# Shaping a nanobody against a hydrogenase maturation factor

The surface this nanobody covers is a patch of strands and loops on a hydrogenase maturation factor from the Terrabacteria group, where methionine, leucine and aromatic side chains mingle with histidines. None of these binders has been made or tested, and every structure and binding effect is a prediction.

Target sequence: MCLGIPARIISERNDNDMAQVDILGVTRWVSLHMVPNAKVGDHVLVHAGFALEVISEEFARETLDLLREGGLIEDEAGELQAEPAS

Starting nanobody: QVQLQESGGGLVQAGGSLRLSCAASGRTSGVHPMGWFRQAPGKEREFVATIILSVGRAYYTDSVKGRFTISRDNAKNTVYLQMNSLKPDDTAVYYCAAFASDGDYYSPEGVKIYWGQGTQVTVSS

In silico complex, binder last:
């Protein structure tokens, strides 16, 4: 069960600790309040618009490969869902 | 709008314990994580702990791991912070936070953070 989806931080945090990330090729805003040490270029797990933890690039790649292999999409707001069977 | 009411702060000797509570009310359906931040005099507000309400998974800052435990009671819309083995460095105002999203991730305003008024924790040596 995947709690979050890997993303890469691509902007500096603003005054409200929000930053843009690249998640599955799409740019989105996420909160970095829970990851105070995260910097541009770091990978994070994202759930419902919130970065939960910093992860390694290797873990991010492996996790994304598993999500793609399983046909899943992100839960909630860019939501991971099983692709429908045809 | 979400309102947060903290309780449980106080004065305690080093090595002691306190349990903070935070009850959420109002439009809570969009609240996903709740957690605790703290601010000591002259310092920036820092993250302490958060819990994902739907699944109960918790995240902690390194300085409190093993000593603090965040938990939830979804029936009461309440989260708790059990603080054990308290140190003078834990002295701060502790703020409850609720994180809500309206699903608009294309602007920085699509994520809202609601803060409580804070509760003082003082740990004497």
């Amino acid at each position: 069960m995947c709690l979050g989806i890997p993303a890469r931080i691509i902007s500096e945090r603003n005054d409200n600790d929000m930053a843009q990330v690249d998640i599955l090729g799409v740019t989105r805003w996420v909160s970095l309040h829970m990851v105070p040490n995260a910097k541009v270029g770091d990978h994070v797990l994202v759930h419902a618009g919130f970065a939960l933890e910093v992860i390694s690039e290797e873990f991010a790649r492996e996790t994304l490969d598993l999500l793609r292999e399983g046909g899943l999409i992100e839960d909630e707001a860019g939501e991971l869902q099983a692709e429908p069977a045809s | 709008q979400v309102q947060l009411q903290e309780s449980g702060g106080g004065l305690v000797q080093a090595g002691g314990s306190l349990r903070l509570s935070c009850a959420a009310s109002g439009r809570t359906s969009g609240v996903h994580p709740m957690g605790w931040f703290r601010q000591a005099p002259g310092k920036e507000r820092e993250f302490v702990a958060t819990i994902i309400l739907s699944v109960g998974r918790a995240y902690y800052t390194d300085s409190v791991k093993g000593r603090f435990t965040i938990s939830r009671d979804n029936a009461k819309n309440t989260v708790y912070l059990q603080m054990n083995s308290l140190k003078p460095d834990d002295t701060a105002v502790y703020y409850c936070a609720a994180f809500a999203s309206d699903g608009d991730y294309y602007s920085p305003e699509g994520v809202k953070i609601y803060w409580g008024q804070g509760t003082q924790v003082t740990v004497s040596s």

Residues are numbered sequentially along each chain, not by an antibody convention. All substitutions are in the binder, and each mutant is compared with the parent sequence, the best design so far.

## Leucine in place of Phe99, glycine in place of Pro108

In CDR3, Phe99 rests against the target's His33, Met34 and Phe50, and Pro108 against its Trp29. Is predicted binding tighter, looser or the same?

Prediction: Looser. The mutant has no reliable placement on the target. Both substitutions remove nonpolar surface, and glycine may also slacken the loop.

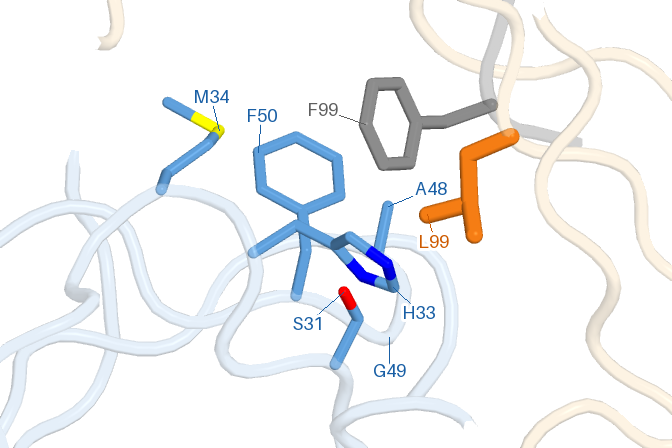
Leucine in place of Phe99, with the old side chain gray, the new one orange, and target residues including His33, Met34 and Phe50 blue. Only one of the repeated predictions is pictured each time, with dashes for its possible hydrogen bonds; the description keeps to bonds found in a majority of the models.

## Glycine in place of Val55, phenylalanine in place of Tyr59

In CDR2, Val55 grazes the target's Leu3, while Tyr59 lies against its Leu3 and Leu52. What does this pair do to computed affinity?

Prediction: Lowers it. The binding geometry becomes uncertain. Phenylalanine keeps the ring, so the missing hydroxyl or a more flexible loop may be responsible.

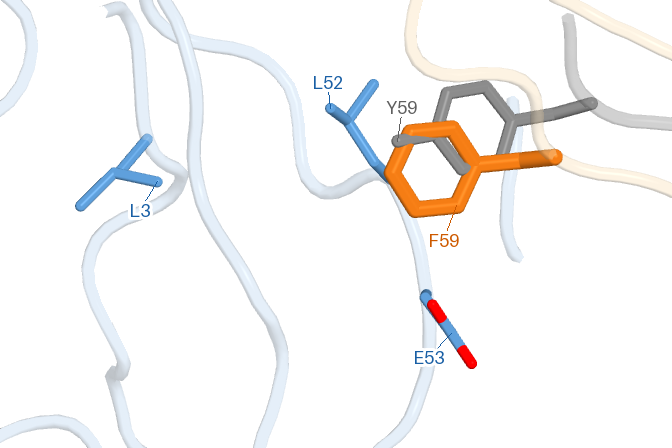
Phenylalanine in place of Tyr59, near the target's Leu3, Leu52 and Glu53.

## Histidine in place of Phe99, proline in place of Ser101

Phe99 meets the target's His33, Met34 and Phe50, and Ser101 brushes its Ala48. Should we expect this mutant to keep, gain or lose binding?

Prediction: Likely to lose it. No dependable complex emerges. Polar histidine may suit these largely greasy neighbors poorly, and proline restricts the backbone.

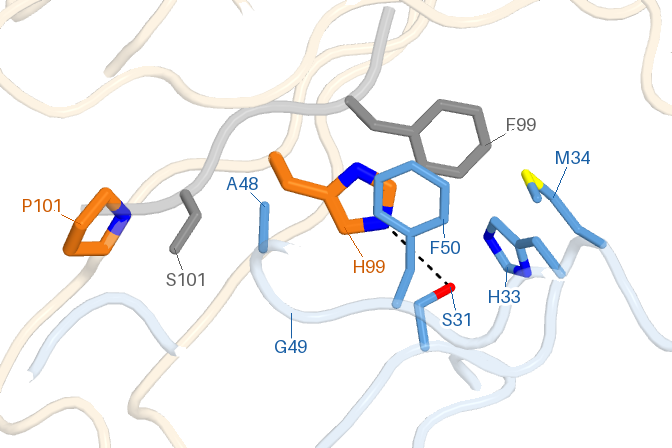
Histidine in place of Phe99 and proline in place of Ser101, near the target's Met34, Ala48 and Phe50.

## Tryptophan in place of Tyr105, threonine in place of Ser107

CDR3's Tyr105 nestles against the target's Arg28, Ala48 and Gly49 and makes a backbone-to-backbone hydrogen bond with its Trp29, which Ser107 skims. How would this mutant fare against the parent sequence?

Prediction: Likely worse. Its position on the target is unresolved. The larger ring may not fit where the two backbones pair.

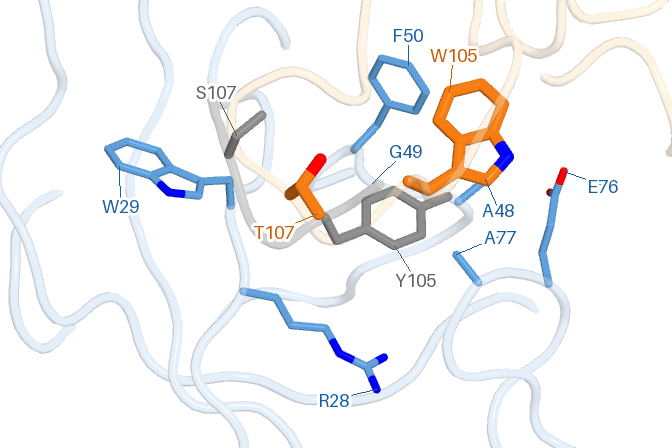
Tryptophan in place of Tyr105 and threonine in place of Ser107, laid onto the earlier pose near the target's Arg28, Trp29 and Ala48.

## Methionine in place of Phe99, serine in place of Asp102

Phe99 contacts the target's His33, Met34 and Phe50; Asp102, also in CDR3, has no lasting partner. Which way does modelled affinity move?

Prediction: Upward, making this the parent sequence. Met99 keeps the target's Met34 and Phe50 but leaves His33, and Ser102 stays free. The binder's Val111 gains the target's Gly49, and Ile113 gains Phe50. Flexible methionine may let CDR3 settle closer, though removing a charge could also contribute.

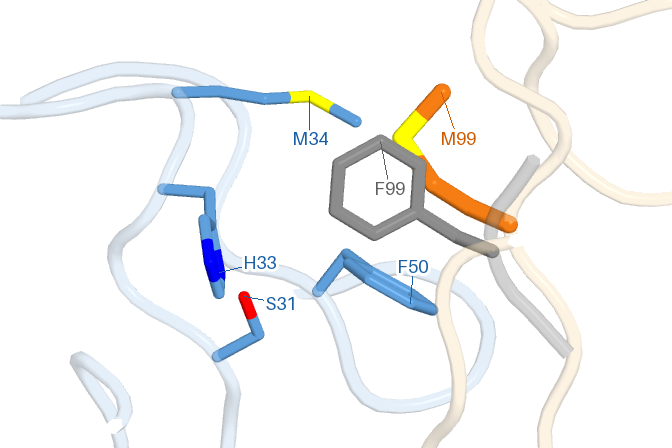
Methionine in place of Phe99, near the target's His33, Met34 and Phe50.

## Glycine in place of Tyr59, glutamine in place of Ser107

Tyr59 now lies along the target's Leu52 and Glu53, and Ser107 skims its Trp29. Is the computed verdict tighter, looser or the same?

Prediction: Looser. Gly59 makes no steady contact, the binder's Arg57 loses the target's Leu3, and Gln107 still only skims Trp29. The ring probably helps seat CDR2.

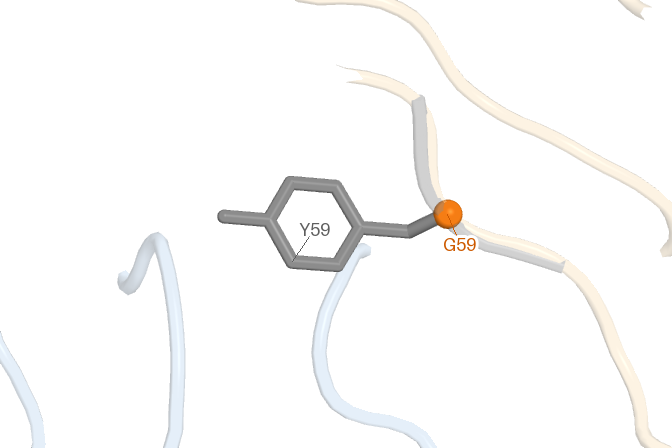
Glycine in place of Tyr59, with the old binder laid onto the new pose and no target residue close enough to draw.

## Phenylalanine in place of Met99, proline in place of Lys112

Met99 presses on the target's Met34 and Phe50, and CDR3's Lys112 just reaches that Phe50. What happens to predicted affinity?

Prediction: It falls, and the mutant cannot be placed with confidence. Restoring the ring may undo the closer fit, or proline may distort the loop.

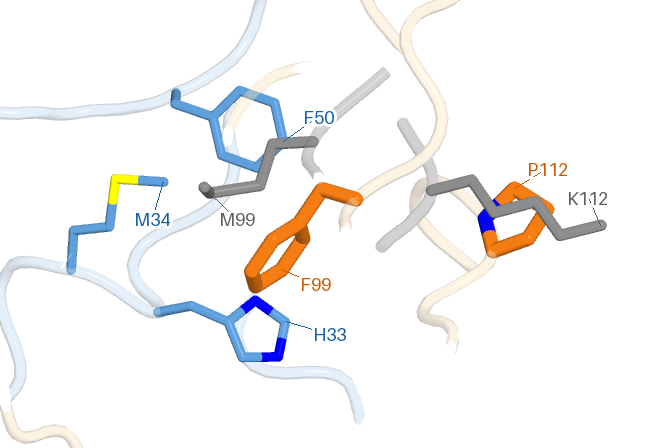
Phenylalanine in place of Met99 and proline in place of Lys112, near the target's His33, Met34 and Phe50.

## Alanine in place of Met99 and of Pro108

Met99 covers the target's Met34 and Phe50, while Pro108 covers its Met18 and Trp29. Is binding expected to be kept, gained or lost?

Prediction: Likely lost, by a wide margin. No trustworthy arrangement appears. Alanine's single methyl group probably leaves both nonpolar patches underfilled.

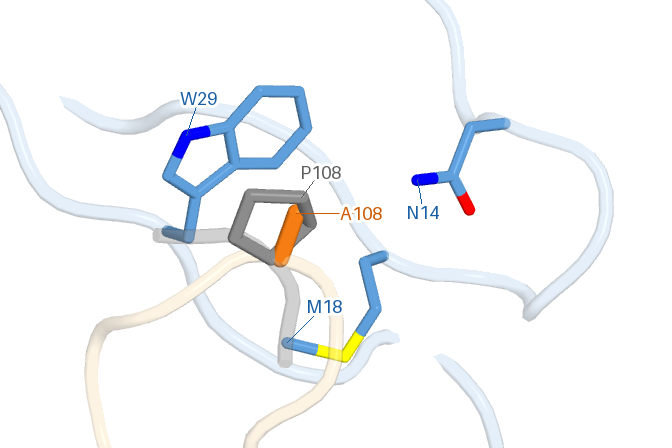
Alanine in place of Pro108, near the target's Asn14, Met18 and Trp29.

## Leucine in place of Ile52 and of Tyr59

CDR2's Ile52 sits against the target's His47 and Leu52, and Tyr59 against its Leu52 and Glu53. How would this mutant compare with the parent sequence?

Prediction: Likely worse, with an uncertain pose. Leucine is nonpolar but copies neither isoleucine's branching nor tyrosine's flat face, so shape may matter here.

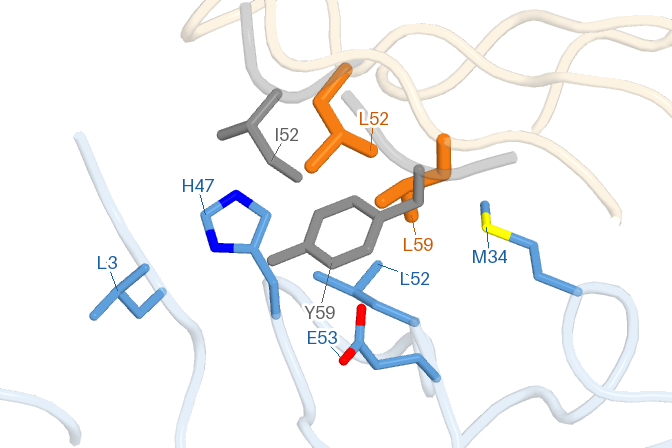
Leucine in place of Ile52 and Tyr59, near the target's His47, Leu52 and Glu53.

## Asparagine in place of Tyr59, valine in place of Gly103

Tyr59 leans on the target's Leu52 and Glu53, while CDR3's Gly103 grazes its Glu76. In which direction does computed affinity go?

Prediction: Sharply downward. The complex is poorly defined. Asparagine lacks the ring's reach, and valine may resist a turn that glycine allows.

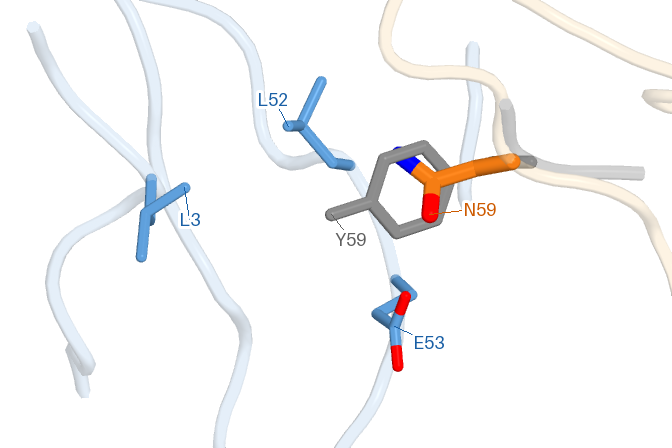
Asparagine in place of Tyr59, near the target's Leu3, Leu52 and Glu53.

## Leucine in place of Ile52 and of Ile113

Ile52 touches the target's His47 and Leu52; Ile113, in CDR3, touches its His33 and Phe50. Is modelled binding tighter, looser or the same?

Prediction: Looser, with no convincing placement. These substitutions only move a methyl branch, which suggests that at least one site is sensitive to shape.

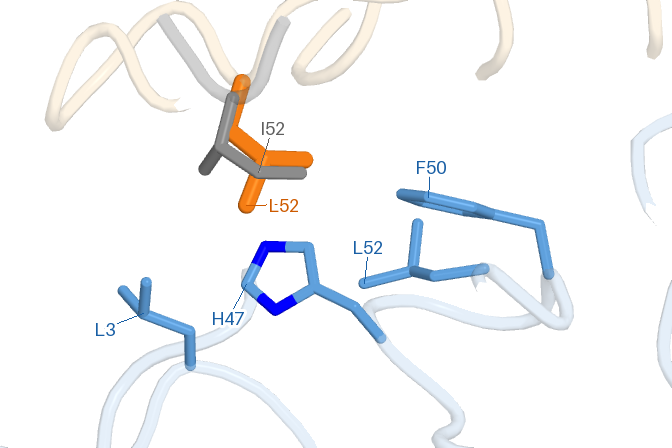
Leucine in place of Ile52, near the target's His47, Phe50 and Leu52.

## Aspartate in place of Tyr106, isoleucine in place of Val111

In CDR3, Tyr106 brushes the target's Val26, Thr27 and Trp29, and Val111 sits on its Met18, Gly49 and Phe50. What does this pair do to expected affinity?

Prediction: Raises it, and both substitutions carry forward. Ile111 adds the target's Trp29 and Val30, while Asp106 only brushes Thr27 and Trp29. The added packing may help, as may trading a little-used ring for a water-friendly side chain.

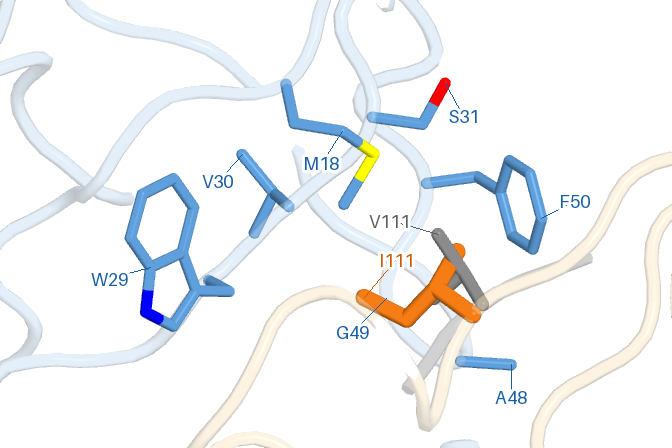
Isoleucine in place of Val111, near the target's Met18, Trp29, Val30 and Phe50.

## Leucine in place of Pro33, threonine in place of Ile111

CDR1's Pro33 now rests on the target's His47, while Ile111 touches its Met18, Trp29, Val30, Gly49 and Phe50. Is this mutant likely to keep, gain or lose binding?

Prediction: Likely to gain a great deal, so it becomes the parent sequence. Leu33 spans the target's His47, Phe50 and Leu52, while Thr111 keeps only Gly49 and Phe50. The binder's Ser101 settles onto the target's Ala48, and Tyr105 reaches Ala77. Leucine plausibly fills a nonpolar hollow and the smaller threonine may let CDR3 shift, but their effects cannot be separated.

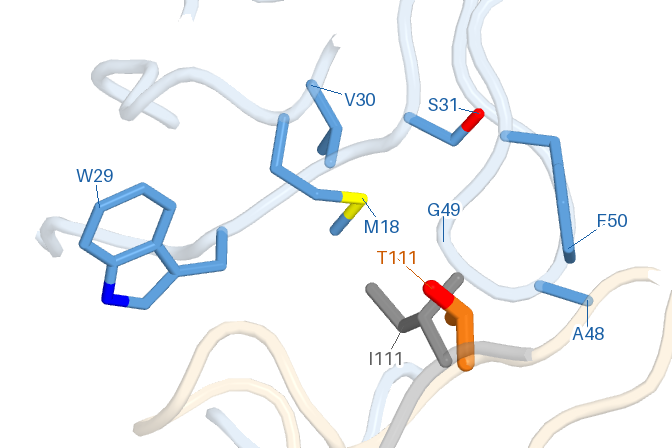
Threonine in place of Ile111, near the target's Met18, Gly49 and Phe50.

## Alanine in place of Ser107, arginine in place of Pro108

Ser107 skims the target's Trp29, and Pro108 lies against its Met18 and Trp29. How would this mutant fare beside the parent sequence?

Prediction: Likely worse. Ala107 still skims the target's Trp29, and Arg108 keeps Trp29 but loses Met18. The binder's Ser101 gains a hydrogen bond to the target's Ala48 backbone, which apparently cannot make up for proline's compact, rigid ring.

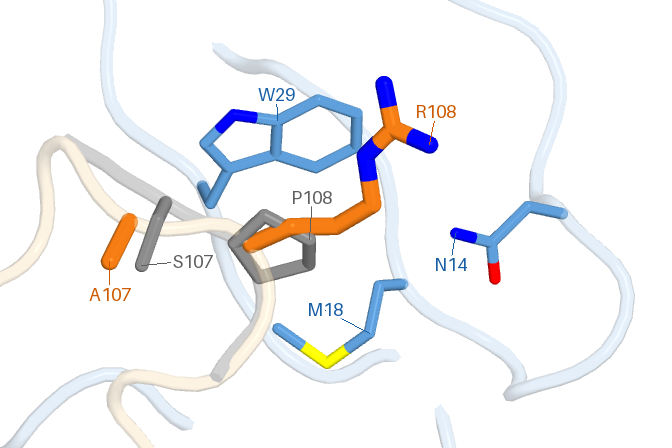
Alanine in place of Ser107 and arginine in place of Pro108, near the target's Asn14, Met18 and Trp29.

## Isoleucine in place of Leu33 and of Asp106

Leu33 spans the target's His47, Phe50 and Leu52, and Asp106 brushes its Thr27 and Trp29. Which way does predicted affinity move?

Prediction: It stays about level, and the parent sequence is retained. Ile33 trades the target's Leu52 for Met34, which the binder's Tyr59 also reaches. The Ile106 backbone hydrogen-bonds to the target's Trp29. A similarly sized aliphatic side chain seems acceptable at 33, though opposing effects could cancel.

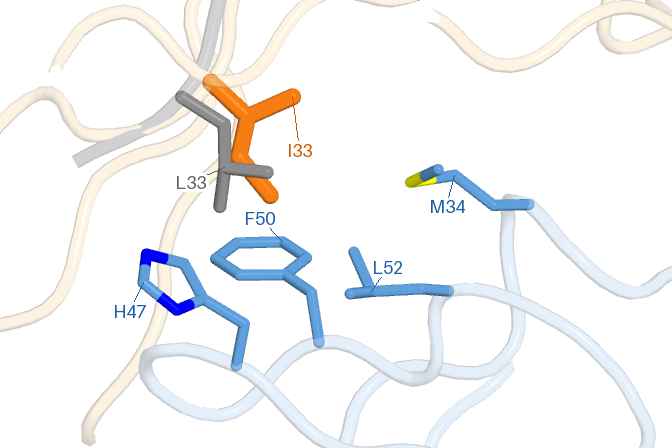
Isoleucine in place of Leu33, near the target's Met34, His47, Phe50 and Leu52.

## Tyrosine in place of Leu33, proline in place of Ser101

Leu33 meets the target's His47, Phe50 and Leu52, and Ser101 rests on its Ala48. Is computed binding tighter, looser or the same?

Prediction: Much looser. Tyr33 adds the target's Met34 and Ala48 and hydrogen-bonds to His47, while Pro101 keeps Ala48. The binder's Asp106 and Pro108 also gain hydrogen bonds. Yet its Ile52 loses the target's Leu52, and Tyr105 loses both Arg28 and the backbone pairing with Trp29. The bulky ring or the proline may displace contacts that matter more than the new ones.

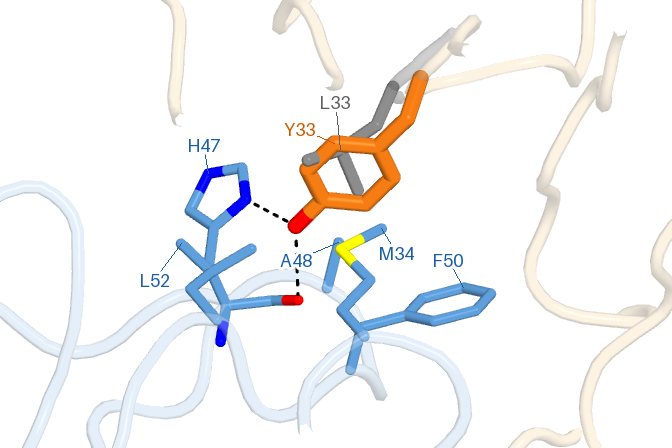
Tyrosine in place of Leu33, near the target's Met34, His47, Ala48, Phe50 and Leu52.

## Glutamine in place of Thr50, serine in place of Tyr59

CDR2's Thr50 touches the target's Met34, and Tyr59 its Leu52 and Glu53. What does this pair do to modelled affinity?

Prediction: Lowers it. Gln50 keeps the target's Met34, but Ser59 hardly reaches Leu52, which the binder's Ile52 also loses. Again, the ring seems to support its neighbors' packing.

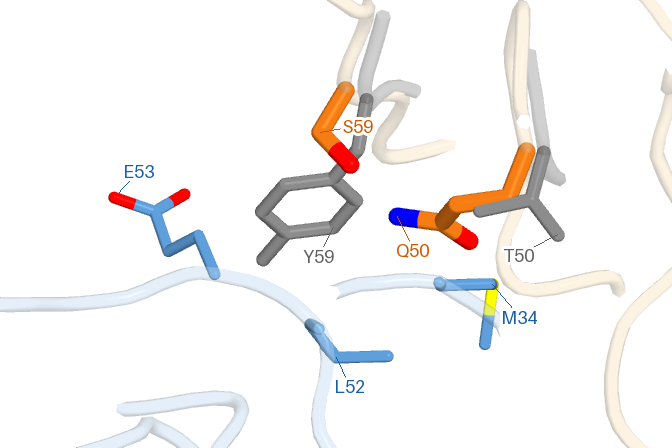
Glutamine in place of Thr50 and serine in place of Tyr59, near the target's Met34, Leu52 and Glu53.

## Serine in place of Ile52, tyrosine in place of Pro108

Ile52 lies against the target's His47 and Leu52, and Pro108 against its Met18 and Trp29. Should we expect binding to be kept, gained or lost?

Prediction: Likely lost, and heavily. Ser52 only grazes the target's Leu3 and His47. Tyr108 keeps proline's partners, but the binder's Tyr105 loses the target's Ala77. Serine probably leaves a gap, and tyrosine cannot brace a loop as proline does.

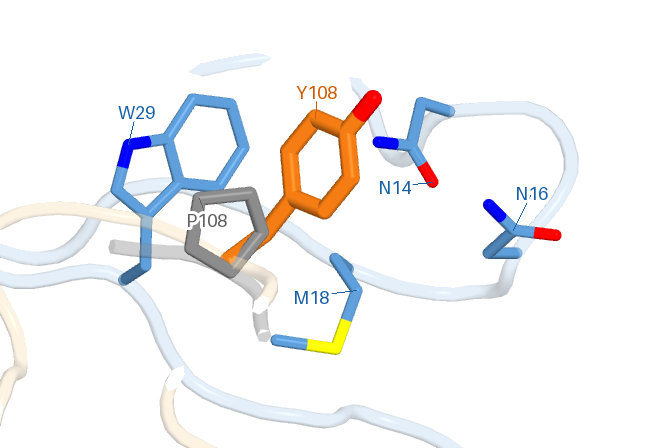
Tyrosine in place of Pro108, near the target's Asn14, Met18 and Trp29.

## Valine in place of Leu33, phenylalanine in place of Lys112

Leu33 bridges the target's His47, Phe50 and Leu52, while Lys112 just reaches its Phe50. How would this mutant fare against the parent sequence?

Prediction: Likely far worse, with no settled pose. Valine may be too short for the hollow, or phenylalanine may disturb CDR3.

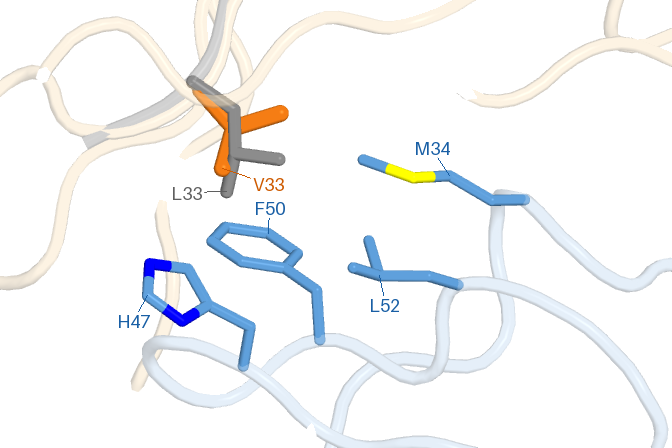
Valine in place of Leu33, near the target's Met34, His47, Phe50 and Leu52.

## What this target wants from a binder

The best design carries Leu33, Met99, Ser102, Asp106 and Thr111. It is predicted to bind far better than the starting nanobody, with a confidently modelled interface.

Final sequence: QVQLQESGGGLVQAGGSLRLSCAASGRTSGVHLMGWFRQAPGKEREFVATIILSVGRAYYTDSVKGRFTISRDNAKNTVYLQMNSLKPDDTAVYYCAAMASSGDYDSPEGTKIYWGQGTQVTVSS

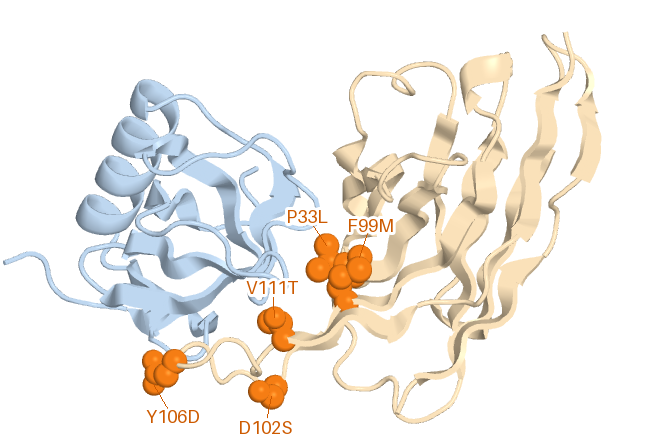
The final complex, with the target pale blue, the binder pale orange, and side chains that differ from the start as orange spheres.

The predictions favor fitted, mostly nonpolar packing around the target's Phe50. On the binder, that means leucine or perhaps isoleucine at 33, flexible methionine at 99, a small branched residue such as threonine at 111, and isoleucine at 113. Framework Phe37 and Phe47 cover the target's His33 and Met34, respectively.

On the flanks, the predictions favor keeping the binder's Ile52 and Tyr59 against the target's Leu52, Pro108 against its Met18 and Trp29, and Tyr105 with its backbone paired to that Trp29. Binder positions 102 and 106 make little contact and accept polar side chains.

The computed results argue against shrinking or reshaping these anchors, putting a bulky ring at 33, or adding proline at 101 or 112. Because substitutions came in pairs, each preference is an inference. Extra contacts and hydrogen bonds do not by themselves improve predicted binding, especially when existing packing is lost.